Nanobody variants against a Rhizobium HTH cro/C1-type domain-containing protein

Target, an HTH cro/C1-type domain-containing protein from Rhizobium: MHVFRLPKGALIDMNMVSKIAKSPVAPSVGALLAEARLARGYSLDDVAETTGLTVAEVAALENDADFDASRIRRTASALGILEKICDAPR

Starting nanobody, numbered sequentially along the chain: QVQLVESGGGLVQAGGSLRLSCAASGFTGDIYMPAWFRRAPGKEREFVAAIFWSDGRTFYTDSVKGRFTISRDHAKNTVSLQMNSLRPEDTAVYYCATEPKSTSPLYWGQGTRVTVSA

Predicted complex (target, then binder):
Amino acid sequence: MHVFRLPKGALIDMNMVSKIAKSPVAPSVGALLAEARLARGYSLDDVAETTGLTVAEVAALENDADFDASRIRRTASALGILEKICDAPR
Amino acid sequence: QVQLVESGGGLVQAGGSLRLSCAASGFTGDIYMPAWFRRAPGKEREFVAAIFWSDGRTFYTDSVKGRFTISRDHAKNTVSLQMNSLRPEDTAVYYCATEPKSTSPLYWGQGTRVTVSA
């Protein structure tokens, strides 16, 4: 079980997202979000509209250029992979 | 008009190789992240491989790792899938998909059939 970055800057280990037999091997959160979006046939616009993020924000998550826990959770939730991506702090 | 055209499918014996190609045309800007998907008879479409157009990072489903290689060619605006050590389980219609870097819908090709005989 992994949690998002703590105050001292420890990054959440995303190994849980690779434990599903069909998951990509790469540990990247961005790669998993992108795979899930493409698997559903969604455009960047579709995800942006559903999450309330901009297209640039969604693309930044997919490129591993944005690690904000809230934006990751919103996007993963919209793609139905929240349980795979993170175990958010309470 | 935006078009994605797959080619390179065919019949091949197990252990053989094929190279699929996807030509993208009609885009007003650069491609964002082209990907290959496949649909086997009686199954749902599944992710195979993807590549970021800009920096070339690649992603593969577990069952094709080490056997398939995705690549891109900026000059020809194409993405390719080199498929080695093919197995009967790889039999499917293969689709390429991508979107432009701008805010446009996701586009799909019509698919190219790959049949791997035992």

Every structure and binding outcome described here was predicted by computation rather than measured.

Trial 1. Changing the binder's methionine 33 to valine and alanine 35 to leucine, both in CDR1, was predicted to be deleterious. Met33 had rested against target Ala34, and Ala35 had grazed target Leu38. The variant could not be placed reliably on the target, so neither the shorter, branched valine nor the bulkier leucine could be singled out.

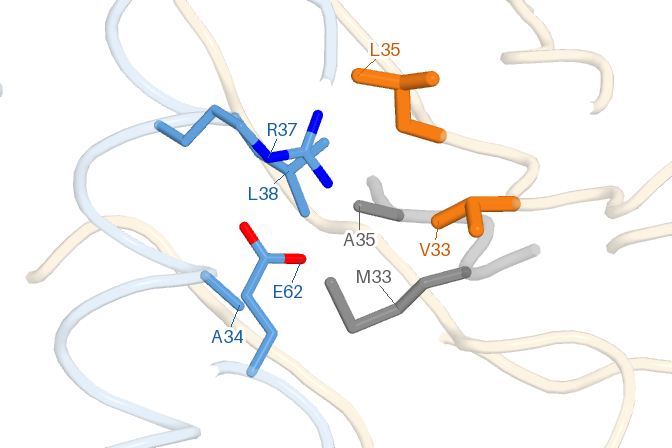
Methionine 33 to valine and alanine 35 to leucine, with old side chains gray, new ones orange, and target Ala34, Arg37, Leu38 and Glu62 blue. Here and below, any dashes link polar atoms that lie close in one sampled model; the text counts only contacts that most of the models share.

Trial 2. Tyrosine 32 to threonine in CDR1, with threonine 103 to arginine in CDR3, ranked lower than the start. Tyr32 had packed against target Leu44, Ala59 and Glu62 and hydrogen-bonded to Glu62 and Asn63, while binder Thr103 had touched target Asp45 and Val55. No dependable pose emerged. Threonine probably lacked the reach of the tyrosine ring, although the large arginine may also have contributed.

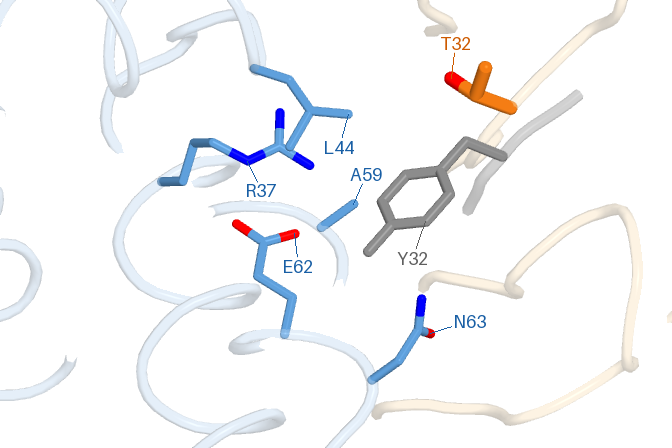
Tyrosine 32 to threonine, with target Arg37, Leu44, Ala59, Glu62 and Asn63.

Trial 3. Pairing tyrosine 32 to threonine with glutamate 99 to histidine in CDR3 gave lower predicted affinity than the start. Glu99 had formed a salt bridge with target Arg37, packed against target Leu44 and hydrogen-bonded to its backbone. Histidine offered no negative charge for that bridge, but with two edits and an uncertain pose, its share of the loss was unknown.

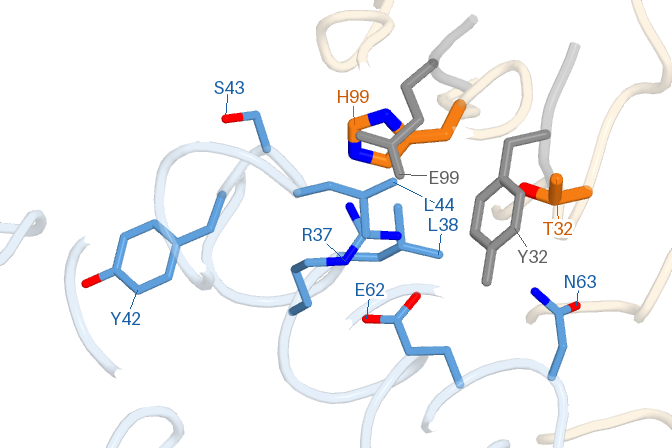
Glutamate 99 to histidine and tyrosine 32 to threonine, with target residues including Arg37, Leu44 and Glu62.

Trial 4. Serine 104 to glycine in CDR3 made the modelled interaction far stronger, and the variant became the best design so far. Serine had only brushed target Ser43 and Asp45, whereas glycine hydrogen-bonded to Asp45 through its backbone. Binder Arg57 also gained a hydrogen bond to target Asn63. Having no side chain probably let the main chain settle closer to the target.

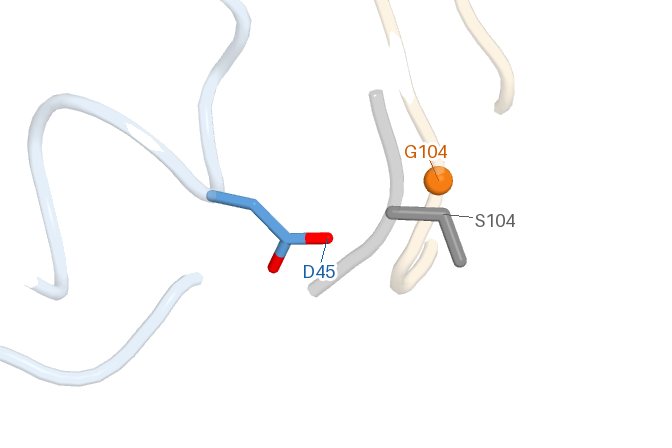
Serine 104 to glycine, beside target Asp45.

Trial 5. Methionine 33 to glutamate, with proline 100 to methionine in CDR3, was expected to hurt greatly. Met33 had contacted target Ala34, and Pro100 had lightly touched target Leu44. The new binding arrangement was uncertain. A charge beside a nonpolar surface and the loss of proline's rigidity were both plausible causes, and neither edit was kept.

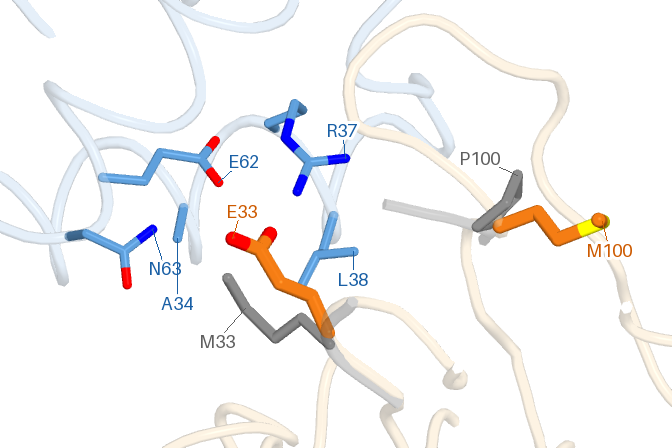
Methionine 33 to glutamate and proline 100 to methionine, laid onto the earlier pose, with target residues including Ala34, Arg37 and Leu38.

Trial 6. Phenylalanine 59 to tyrosine in CDR2 ranked lower than the best design so far. Phenylalanine had lain across Ala31, Ala34 and Glu35 on a target helix, but tyrosine retained only Ala31. The added hydroxyl may have displaced the ring from that surface.

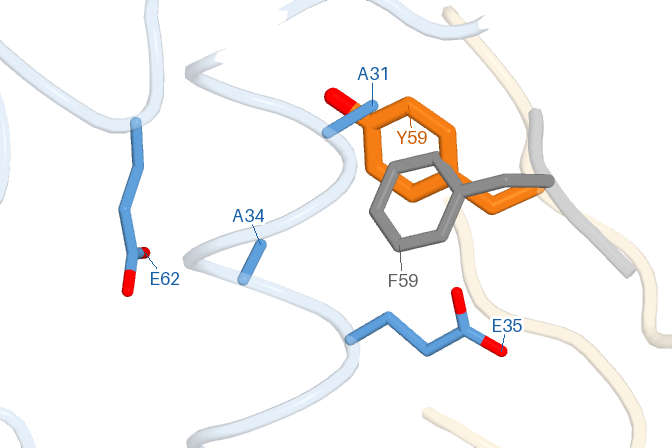
Phenylalanine 59 to tyrosine, with target Ala31, Ala34, Glu35 and Glu62.

Trial 7. Proline 105 to arginine in CDR3 was predicted to be beneficial and was carried forward. A glancing contact with target Ser43 gave way to an equally light one with target Asp45, which explained little. Packing changed elsewhere: binder Phe37 moved from target Ala39 to Gly41, and binder Phe47 from target Glu35 to Leu38. Binder Ala50 also reached Leu38, while binder Met33 left target Ala34. Removing proline's constraint may have allowed this adjustment.

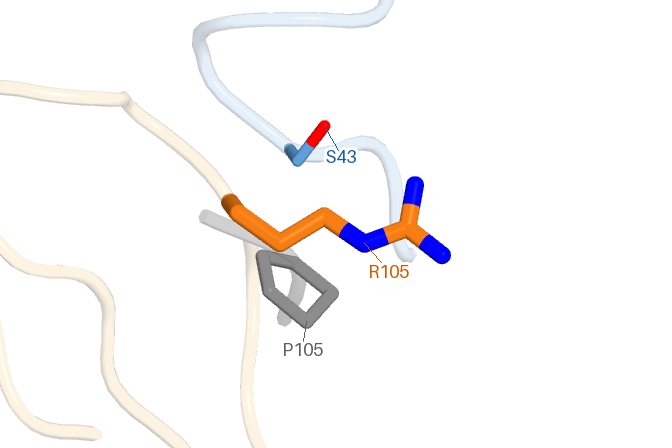
Proline 105 to arginine, beside target Ser43.

Trial 8. With methionine 33 to glutamate alone, predicted affinity was far lower. In the best design so far, Met33 lay against target Leu38, whereas the glutamate variant had no reliable placement. This isolated one edit of trial 5 and suggested that a carboxylate was costly beside the hydrophobic leucine.

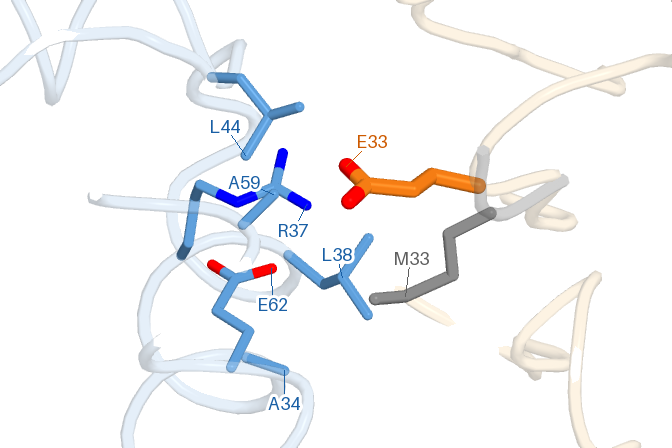
Methionine 33 to glutamate, laid onto the earlier pose, with target residues including Ala34, Arg37 and Leu38.

Trial 9. Serine 54 to glutamine in CDR2 was predicted to be neutral. Neither residue made a lasting contact with the target, so exchanging one polar side chain for another probably mattered little. Serine stayed.

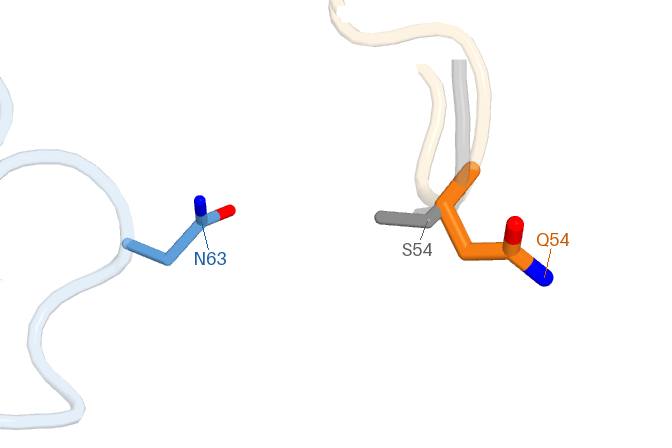
Serine 54 to glutamine, with target Asn63.

Trial 10. Arginine 105 to tyrosine ranked about the same, and arginine was retained. Both residues only skimmed target Asp45. Because an uncharged ring served equally well, the gain in trial 7 seemed to owe more to losing proline than to adding a positive charge.

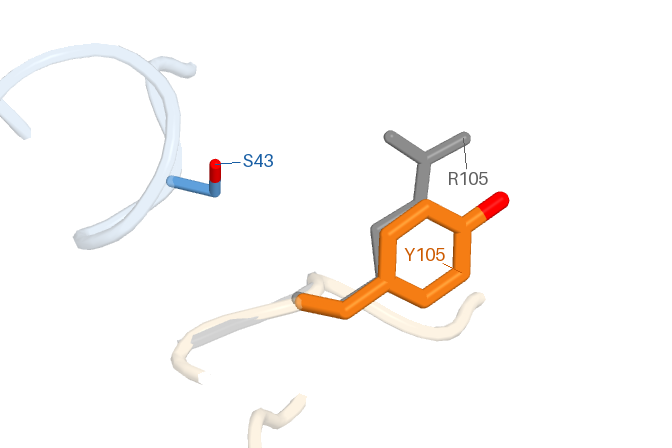
Arginine 105 to tyrosine, beside target Ser43.

Trial 11. Methionine 33 to aspartate made the modelled interaction far weaker. Methionine had packed against target Leu38, and no trustworthy pose was found with aspartate. Two acidic side chains of different lengths had now fared alike, pointing to a need for nonpolar character here.

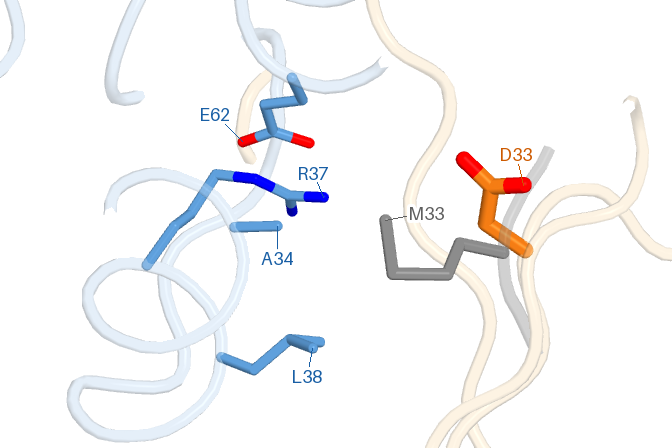
Methionine 33 to aspartate, laid onto the earlier pose, with target Ala34, Arg37, Leu38 and Glu62.

Trial 12. Proline 34 to methionine in CDR1, with phenylalanine 52 to arginine in CDR2, was expected to help, and both edits were kept. Binder position 34 made no steady contact in either form. Phe52 had leaned on target Glu62 and Asn63, while arginine hydrogen-bonded to the Glu62 backbone and to Asn63, still packing against the latter. Binder Arg105 gained packing and a salt bridge with target Asp45, and binder Phe47 reached target Ala39. In exchange, binder Tyr32 and Arg57 lost hydrogen bonds to target Asn63, and Arg57 lost its salt bridge with target Asp64. A hydrogen-bond donor plausibly suited this polar patch, but neither edit was tested alone.

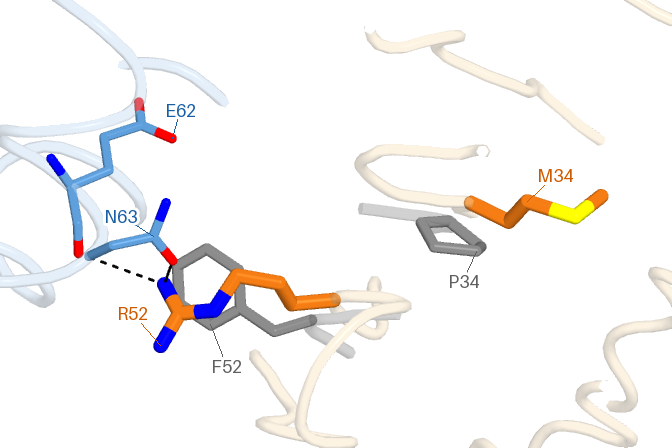
Phenylalanine 52 to arginine and proline 34 to methionine, with target Glu62 and Asn63.

Trial 13. Arginine 52 to lysine, with leucine 106 to asparagine in CDR3, ranked far lower than the new best design so far. Lysine kept both hydrogen bonds but lost the packing against target Asn63. Asparagine, like leucine, touched target Ser43. The salt bridge from binder Arg105 to target Asp45 also disappeared. These modest changes did not clearly account for so large a drop, or assign it to either edit.

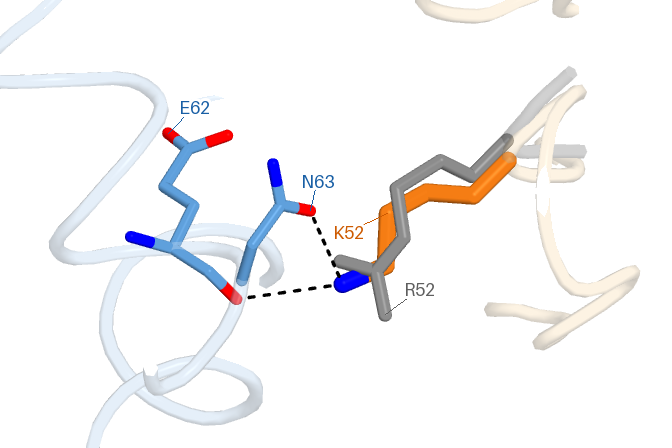
Arginine 52 to lysine, with target Glu62 and Asn63.

Trial 14. Glycine 104 to histidine was predicted to be deleterious. By this stage, the glycine backbone hydrogen-bonded to target Ser43 and to the backbones of target Leu44 and Asp45. Histidine kept only the Asp45 bond and added packing against target Val55. Other contacts were both gained and lost, but the likeliest cost was the disrupted main-chain pairing.

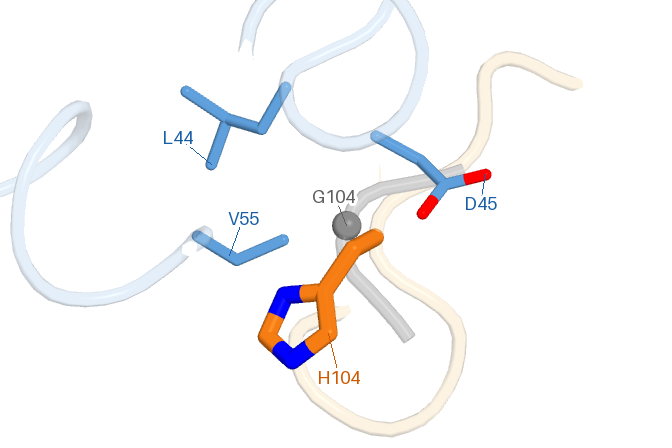
Glycine 104 to histidine, with target Leu44, Asp45 and Val55.

Trial 15. For glycine 104 to alanine, predicted affinity was lower. Alanine preserved the bonds to target Ser43 and Asp45 and packed against target Asp45 and Val55, and binder Leu106 gained contact with target Tyr42. The backbone bond to target Leu44 was missing, however. Even a methyl group appeared to interfere with the close approach of the two chains.

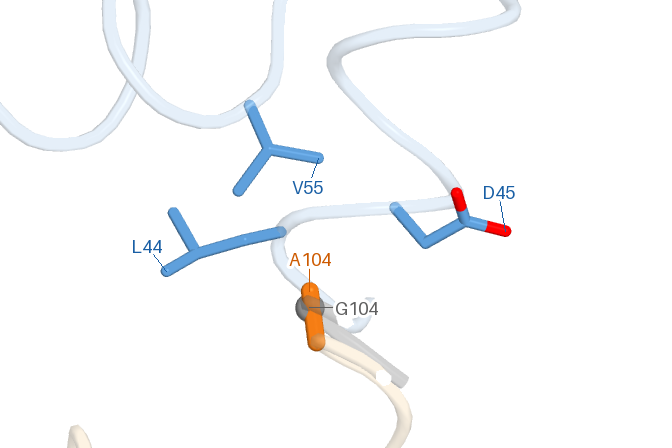
Glycine 104 to alanine, with target Leu44, Asp45 and Val55.

Trial 16. Leucine 106 to serine was expected to hurt severely. Leucine had rested on Ser43 in a target loop, and the variant could not be positioned with confidence. Together with trial 13, this suggested that the position needed nonpolar bulk that a smaller polar residue could not supply.

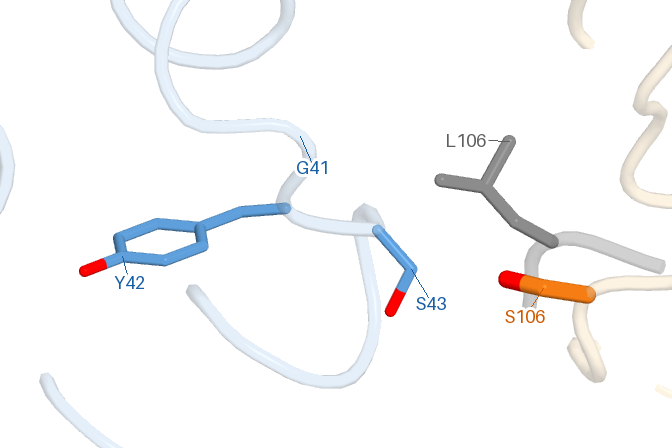
Leucine 106 to serine, laid onto the earlier pose, with target Gly41, Tyr42 and Ser43.

Trial 17. Glutamate 99 to methionine, with arginine 105 to threonine, made the modelled interaction far weaker. The salt bridges to target Arg37 and Asp45 vanished, as did Glu99's hold on target Leu44, and the binder shifted. Met99 merely grazed target Val17, Thr105 had no stable partner, and binder Gly104 lost its bond to target Ser43. Since position 105 had earlier tolerated tyrosine, losing Glu99 was the more likely cause, though it was not isolated.

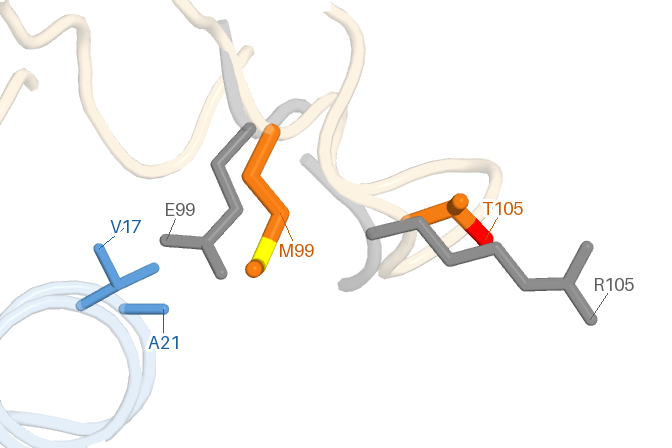
Glutamate 99 to methionine and arginine 105 to threonine, with the old binder laid onto the new pose, and target Val17 and Ala21.

Trial 18. Arginine 52 to asparagine left predicted affinity about unchanged, so arginine remained. Asparagine kept only the hydrogen bond to target Asn63, but binder Arg57 took over the bond to the target's Glu62 backbone and regained its salt bridge with target Asp64. This neighbour apparently compensated for the shorter side chain.

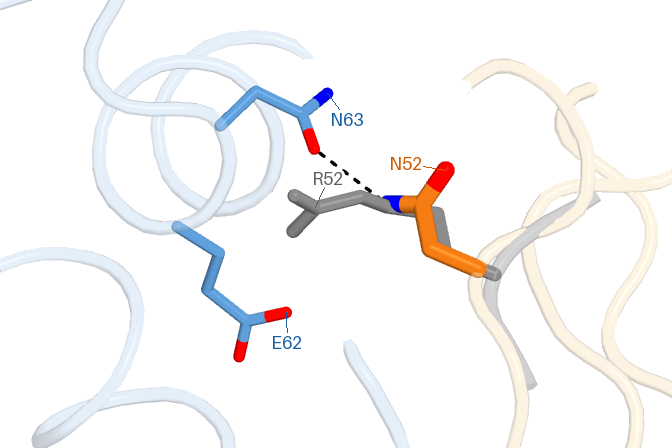
Arginine 52 to asparagine, with target Glu62 and Asn63.

Trial 19. Glycine 104 to tryptophan ranked lower. Tryptophan packed against target Leu44 and Val55 and kept the backbone bond to target Asp45, but the bonds to Ser43 and Leu44 were lost. Among other changes, binder Tyr32 and Glu99 stopped packing against target Ala59 and Leu44, respectively. Once again, added side-chain contact did not seem to repay the lost backbone bonds.

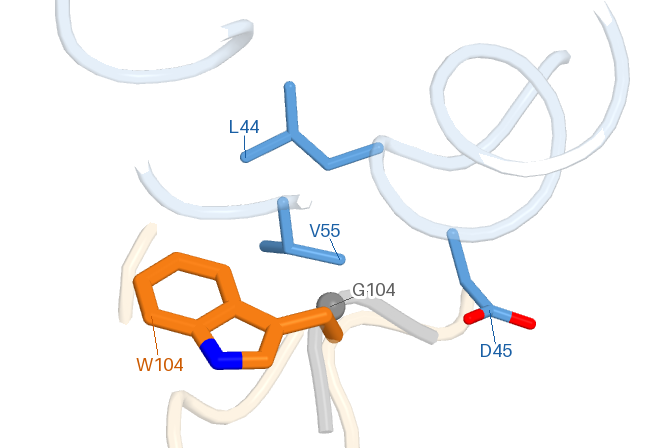
Glycine 104 to tryptophan, with target Leu44, Asp45 and Val55.

The best design overall came from trial 12. It combined proline 34 to methionine, phenylalanine 52 to arginine, serine 104 to glycine and proline 105 to arginine. It ranked far higher than the start, and its interface was predicted with confidence.

Final design: QVQLVESGGGLVQAGGSLRLSCAASGFTGDIYMMAWFRRAPGKEREFVAAIRWSDGRTFYTDSVKGRFTISRDHAKNTVSLQMNSLRPEDTAVYYCATEPKSTGRLYWGQGTRVTVSA

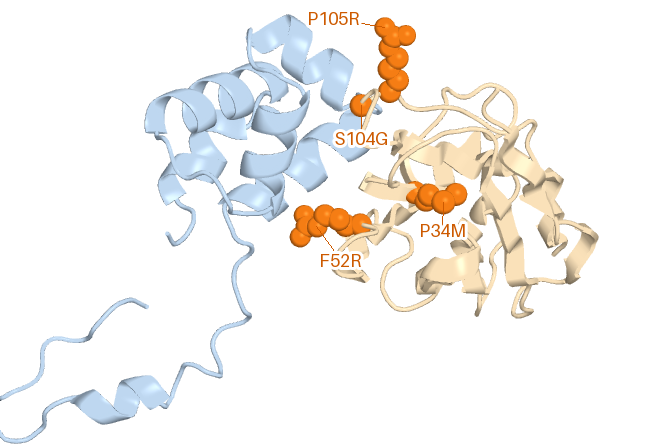
The whole final complex, with the target pale blue, the binder pale orange and the side chains that differ from the start as orange spheres.

The predictions favored a binder whose CDR3 lay close along target Ser43, Leu44 and Asp45. Glycine at binder position 104 allowed backbone pairing there and outranked serine, alanine, histidine and tryptophan. Around it, the preferred design had an acidic Glu99 facing target Arg37 and a hydrophobic Leu106 against target Ser43. Binder Arg105 paired with target Asp45, although tyrosine had done as well before that salt bridge formed.

On the target helix spanning Ala31 to Ala39, the models favored nonpolar packing around Leu38, supplied by binder Met33, Phe47, Ala50 and Phe59, with binder Phe37 on nearby target Gly41. At target Glu62 and Asn63 they favored hydrogen-bonding partners: binder Tyr32, whose ring also covered target Leu44 and Ala59, and arginine or asparagine at binder position 52.

The predictions argued most strongly against an acidic residue at binder position 33 or serine at 106, and plainly against the side chains tried at 104, proline at 105 or tyrosine at 59. Replacing binder Tyr32 or Glu99 also looked unfavorable, though that evidence came only from paired edits.